# Antibody Fv design against a PemK-like, MazF-like toxin

The target was a PemK-like, MazF-like toxin of a type II toxin-antitoxin system from Nocardiopsaceae, possibly a single domain of it.

Target sequence: MNETVGPSPTEVIISWIPYDARFRDSAVRHALGDHSGQRLFVYVDNLVNRDNDDGRSLGDFDLRTMGAVRADLNRRSLGSVDWRRVRAKLIEGVH

Starting Fv sequence: VH: EVQLLESGGGLVQPGGSLRLSCAASGFTFSSIFMAWVRQAPGKGLEWVSRIFPGDGSTHYADSVKGRFTISRDNSKNTLYLQMNSLRAEDTAVYYCAGEELVDDPDLGVDTFPGFNHWGQGTLVTVSS VL: DIQMTQSPSSLSASVGDRVTITCRASQSVYDSLAWYQQKPGKAPKLLIYKASNLYTGVPSRFSGSGSGTEFSLTISGLQPDDFATYYCQQLDDFPFTFGQGTKVEIK

Predicted structure:
């Protein structure tokens, strides 16, 4: 593995979900659901690993995005992401 | 509806090992955060460990870290707690607990309410 | 670790009374606080989640309030079934600590 060259799991997620207009607003709602970021983690895990957007199945274009996210994670788990930090970035423009 | 049933408690000597099981009946097991909470006789509740849904990320109380291992088998709807290097202070009723999302109409998403599912508990006694 | 301190440790009250139990966190837990009821020999039951939301099936005489570091559970019109020990729990950060408990006795 190229662990010293690639972005960390946190860097993979934090560089993507705040800037993807397809999913950002839903991610913000889940981030606001708890301060710990655990609800946000579940939402992103459903997108990336279950091809599911709050109960709605993903279409082909969205599936390609999730494939790219999974490739960048390089078999590392979403549980290793700093979800408080991702949450903070996601809601930073609210104030 | 989710039901939780613990087993595997008993009497064990200090330094010994036990494995607790928690059988869940409920169709969303793989989507629920699962936890162990213990209560020493006559004492309050102590959170022990939690396992995240899906990827199985784990967290432990400092008092058990390095000695206890939480795990789950989604194919059997079963939560486990492997307890090694047991001490007298580990004597407690051990509860299996689950955290199932509840609707939050203000946000339009479900939210985590804390431990809304509990088993009956299983007693672990550590003594010579 | 976030310490959760309940007061009082115990109380006695009459049927019909209004009682209030408080819970104080050593740092802000925002609204990530739950209240549980536990009767002797039984598992805890969830009463209140996110500081003020009544869990399904819980009688409306139970209510919760507070945010940040100070929280209260109120029972309005205490009933004989309310003999129990009550625990708060913060769910903001690991370890998810409980308060030490408040025993409610009817007198």

All structures and binding effects here were computed, not measured, and could be mistaken.

## CDR-L3 and CDR-H3

The L:L91→P variant fell into a far lower class of predicted affinity than the starting baseline. (H: and L: mark the antibody's heavy and light chains, each numbered sequentially; unprefixed residues are the target's.) The leucine had only grazed Q38, yet with proline no reliable complex emerged. Proline restricts the backbone and removes an amide hydrogen, so it may have distorted CDR-L3.

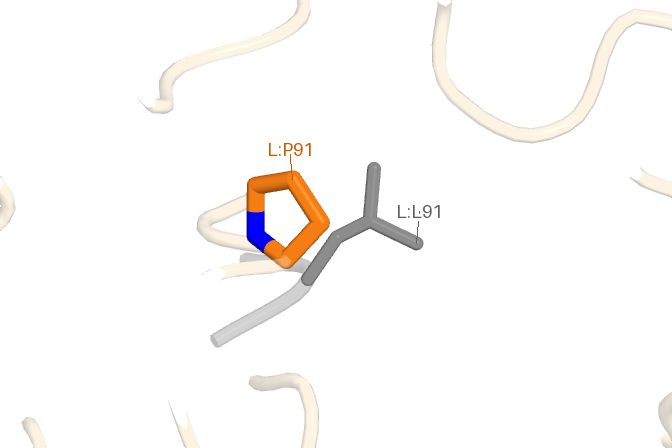
The L:L91→P site, with no target residue near enough to draw; close-ups show old side chains in gray, new ones in orange and target residues in blue. These views use one predicted model apiece and draw its polar contacts as dashes; the text counts only contacts that most of the models share.

After H:V102→I, H:V109→I and L:L91→R together, the binder was predicted to hold the target more tightly, and this variant became the baseline. H:V109 had rested against R29 and H30, whereas the isoleucine kept only H30. Neither H:I102 nor L:R91 made a lasting contact, and packing was lost between H:L101 and R39 and between H:F112 and V42. These contacts did not explain the gain, and no single mutation could be credited.

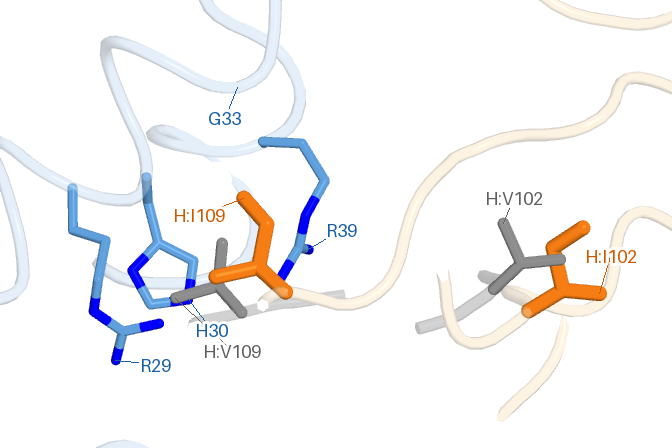
H:V109→I and H:V102→I, shown with R29, H30, G33 and R39.

With H:D110→Y, the model suggested far looser binding. The aspartate had hydrogen-bonded to R39 through its backbone, and the variant could not be placed with confidence. Tyrosine has the same backbone, so the cost probably came from the side chain, through lost negative charge near the arginine or a ring that disturbed the loop.

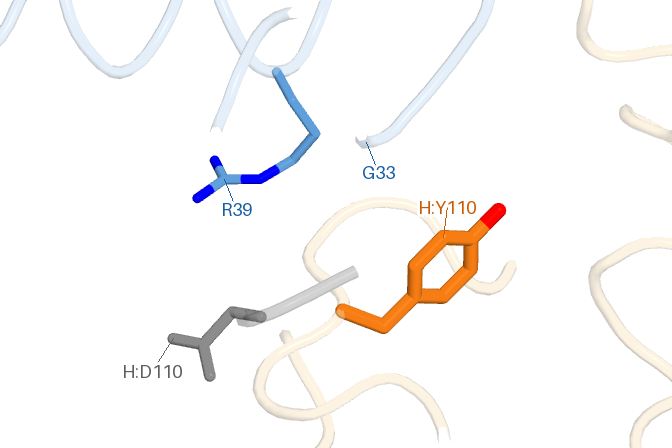
H:D110→Y laid onto the baseline pose, with G33 and R39.

## CDR-H2 and positions around the paratope

Against the baseline, the predicted binding of H:F52→L was judged far worse. The phenylalanine had lain against F41, and leucine yielded no dependable binding mode. Both are hydrophobic, which suggested that this helical surface needed the reach and flat face of a ring.

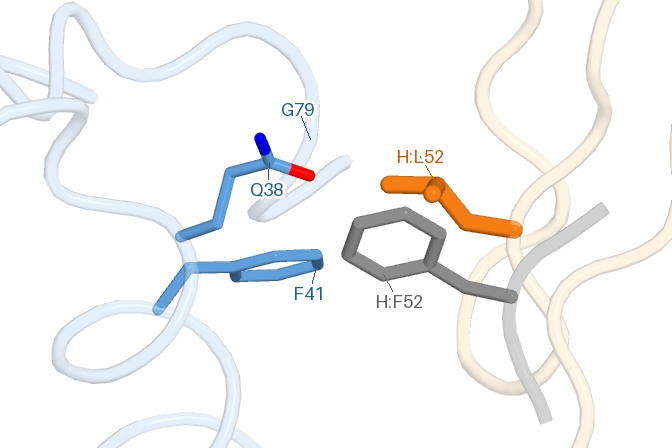
H:F52→L, shown with Q38, F41 and G79.

Predicted affinity improved with H:D103→Y, which was carried forward. Neither residue touched the target consistently, so the contacts offered no explanation. An indirect effect on the shape or charge of CDR-H3 was possible.

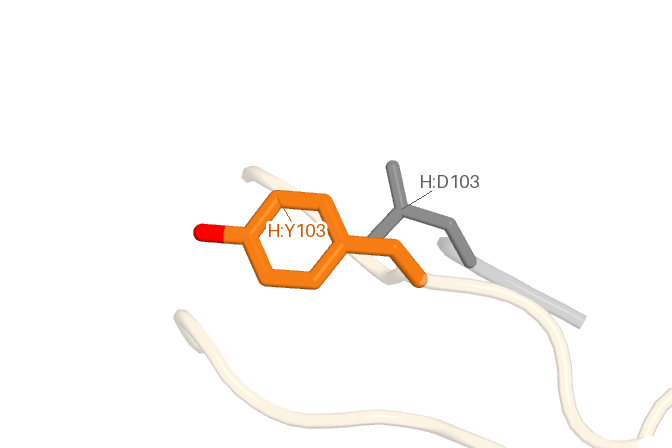
The H:D103→Y site, with no target residue near enough to draw.

After H:P53→T, the modelled binder gripped more tightly than the baseline and replaced it. The proline's backbone had hydrogen-bonded to R50, while threonine made no lasting contact of its own. Elsewhere, H:S31 gained hydrogen bonds to N46 and R50, H:F33 gained packing on F41, and H:F112 left Q38. Releasing the proline's constraint may have let the neighbouring CDR-H1 settle more closely on the target.

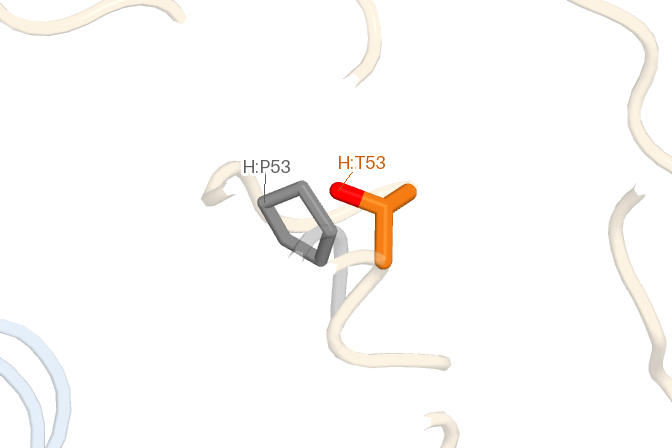
The H:P53→T site, with no target residue near enough to draw.

With L:R91→Q, the binder was expected to bind far more loosely. The arginine had merely brushed S36, but glutamine left the complex without a reliable structure. Direct contacts could not account for this. Since proline had also been costly where leucine and arginine were accepted, the position may support the loop or the pairing of the two chains.

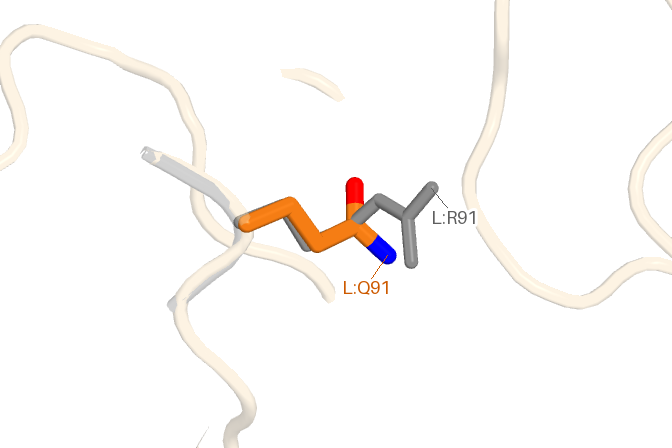
L:R91→Q laid onto the baseline pose, with no target residue near enough to draw.

The variant combining H:G54→F, H:S57→G and H:D110→Y was judged far worse in predicted binding. H:G54 and H:D110 had made backbone hydrogen bonds to R50 and R39 respectively, and H:S57 had skimmed F41, S77 and G79. No trustworthy arrangement replaced these. H:D110→Y had been very damaging alone, so little could be learned about the other two mutations.

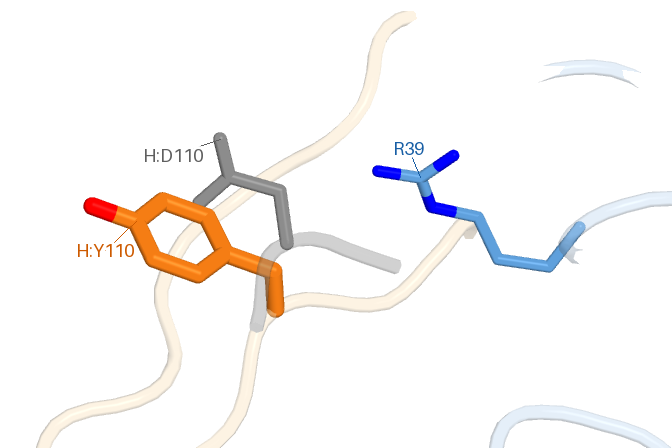
H:D110→Y from the combined variant, laid onto the baseline pose beside R39.

## The F41–D45 surface and neighbouring R39

H:F52→Y raised the predicted affinity and entered the baseline. The phenylalanine had by then packed against F41, V42 and D45. Tyrosine preserved all of that and added a hydrogen bond to D45, although H:S31 lost its bond to R50. A ring tipped with a hydroxyl appeared well suited to a hydrophobic patch with a carboxylate at its edge.

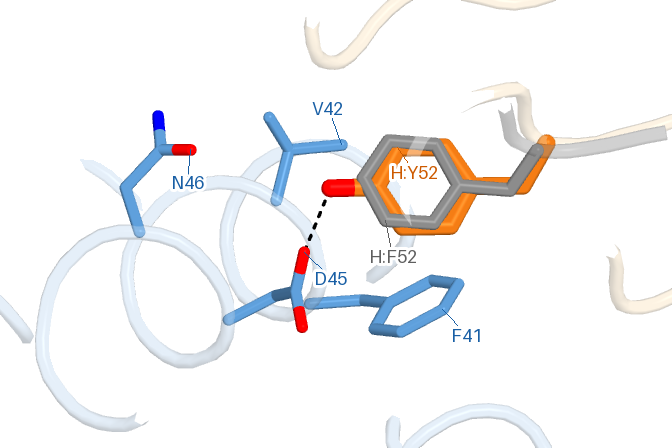
H:F52→Y, shown with F41, V42, D45 and N46.

After H:L101→W, the binder's computed hold was far weaker than the baseline's. The leucine had been leaning on R39 again, whereas tryptophan found no stable contact. L:F94 also lost its packing on Q38, and the return of the bond between H:S31 and R50 did not compensate. Tryptophan can stack well on arginine, but here it was probably too bulky to take the leucine's place.

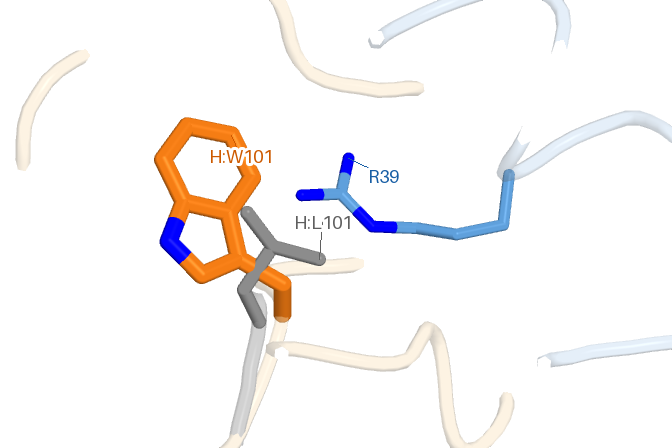
H:L101→W, shown with R39.

With H:Y52→D, much looser binding was predicted. Aspartate still touched F41 but gave up V42 and D45, including the hydrogen bond. The bonds from H:S31 to N46 and H:G54 to R50 disappeared, as did the packing of H:F33 on Q38. New packing by H:S57 on G79, H:I109 on R39 and H:F112 on Q38 did not make up for them. A short acid likely covered the patch poorly and may have been repelled by D45.

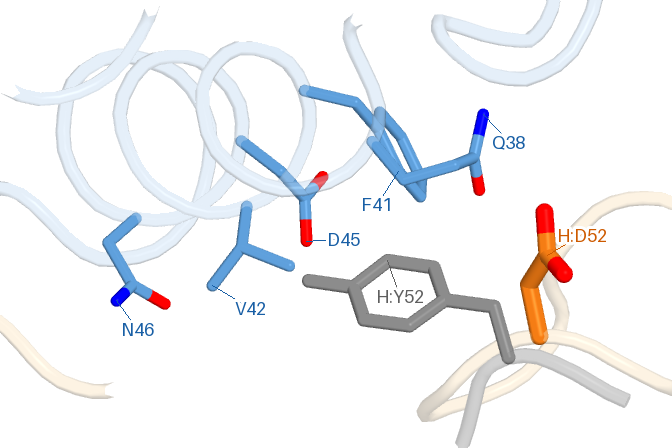
H:Y52→D, shown with Q38, F41, V42, D45 and N46.

## Contacts around G33, G79 and the helices

Compared with the baseline, H:D55→Y, H:L101→Q and L:K50→V together were judged far worse for predicted binding. H:D55 had hydrogen-bonded to S77 and the G79 backbone, H:L101 had packed on R39, and L:K50 had bonded to the G33 backbone. The variant gave no credible complex. Each mutation changed the chemistry of a contacting side chain, so the loss could not be assigned to any one.

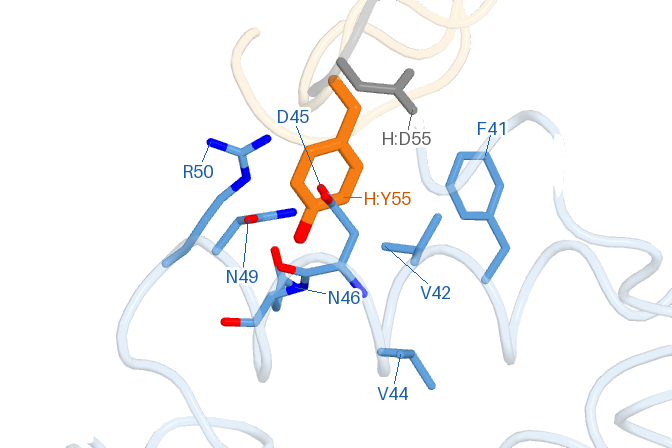
H:D55→Y laid onto the baseline pose, with target residues including F41, V42, D45, N46 and R50.

The predicted affinity class was essentially unaltered by L:K50→R, and the baseline kept its lysine. The hydrogen bond to the G33 backbone faded to a light touch, H:L107 came off L32, and L:D92 lost a hydrogen bond to H35. These contacts therefore seemed dispensable, at least with a long, positive side chain still in place.

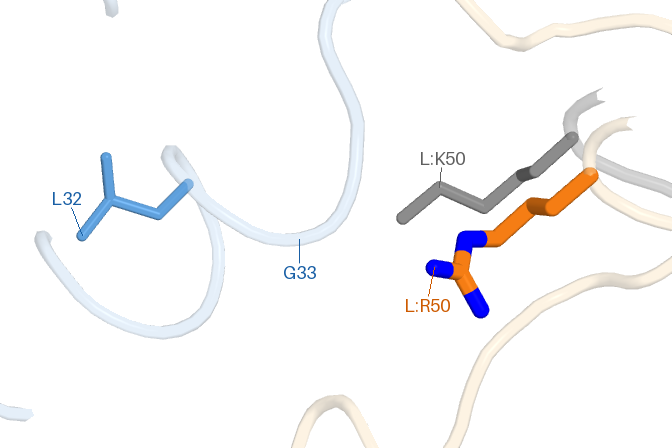
L:K50→R, shown with L32 and G33.

After H:S31→R, H:S57→I and H:L107→Y, the binder was predicted to hold on more loosely than the baseline. H:R31 traded the serine's hydrogen bond to N46 for a salt bridge with D45, but also pressed against the like-charged R50. H:I57 turned glancing contacts into packing on F41 and G79, and H:Y107 added G33 to the existing contact with L32. Meanwhile, H:G54 lost its bond to R50 and L:F94 left Q38. Repulsion from R50 may have outweighed the new contacts, though no mutation was tested alone.

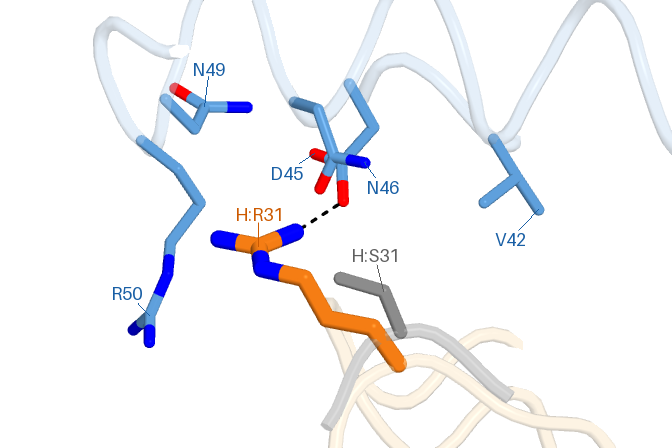
H:S31→R, shown with V42, D45, N46, N49 and R50.

With H:F33→T, H:Y52→I and H:I109→T, the binder was expected to bind far more weakly. H:F33 had covered Q38, F41 and V42, H:Y52 had engaged F41, V42 and D45, and H:I109 had rested on R29 and H30. The variant settled into no convincing pose. Removing both rings from the F41 patch was a plausible cause, consistent with the single mutations of H:Y52 and its phenylalanine predecessor, but the effects could not be separated.

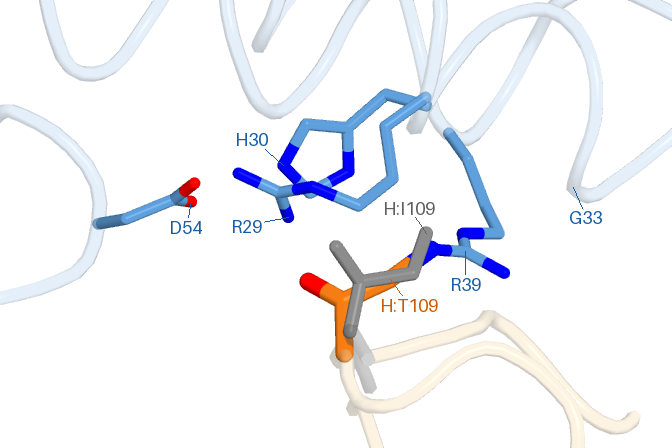
H:I109→T laid onto the baseline pose, with R29, H30, G33, R39 and D54.

## The resulting interface

The best design overall was the baseline established by H:F52→Y, which also carried H:P53→T, H:V102→I, H:D103→Y, H:V109→I and L:L91→R. Its predicted binding was far better than that of the starting Fv, and its interface was modelled with confidence.

Final sequence: VH: EVQLLESGGGLVQPGGSLRLSCAASGFTFSSIFMAWVRQAPGKGLEWVSRIYTGDGSTHYADSVKGRFTISRDNSKNTLYLQMNSLRAEDTAVYYCAGEELIYDPDLGIDTFPGFNHWGQGTLVTVSS VL: DIQMTQSPSSLSASVGDRVTITCRASQSVYDSLAWYQQKPGKAPKLLIYKASNLYTGVPSRFSGSGSGTEFSLTISGLQPDDFATYYCQQRDDFPFTFGQGTKVEIK

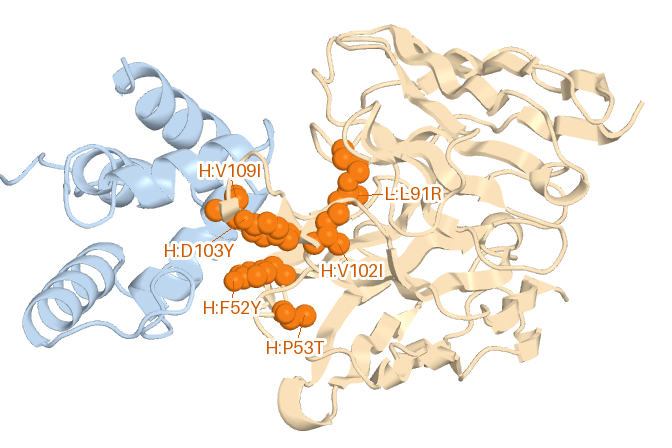
The final complex, with the target in pale blue, the binder in pale orange and side chains that differ from the start as orange spheres.

The predictions favored aromatic cover for the helical patch at F41 and V42, supplied by H:F33 and H:Y52, whose hydrogen bond to D45 appeared to add to the fit. Beside R39, they favored the moderate hydrophobic bulk of H:L101 and the acidic H:D110, with H:F112 packing alongside.

Other contacts persisted without being tested singly. H:S31 bonded to N46, H:R50 to Q38, the H:G54 backbone to R50, and H:D55 to S77 and G79. L:D92 formed a salt bridge with R84, while H:L107, H:I109, L:Y30 and L:F94 packed on L32, R29 and H30, H35, and Q38 respectively. L:K50 accepted arginine about equally well. Despite making little direct contact, H:T53, H:Y103 and L:R91 were each preferred to an alternative in a single mutation.

The predictions argued against leucine or aspartate in place of H:Y52, large rings in place of H:L101 or H:D110, and proline or glutamine in place of L:R91. More tentatively, they disfavored reaching for D45 with a positive charge that also crowded the target's R50.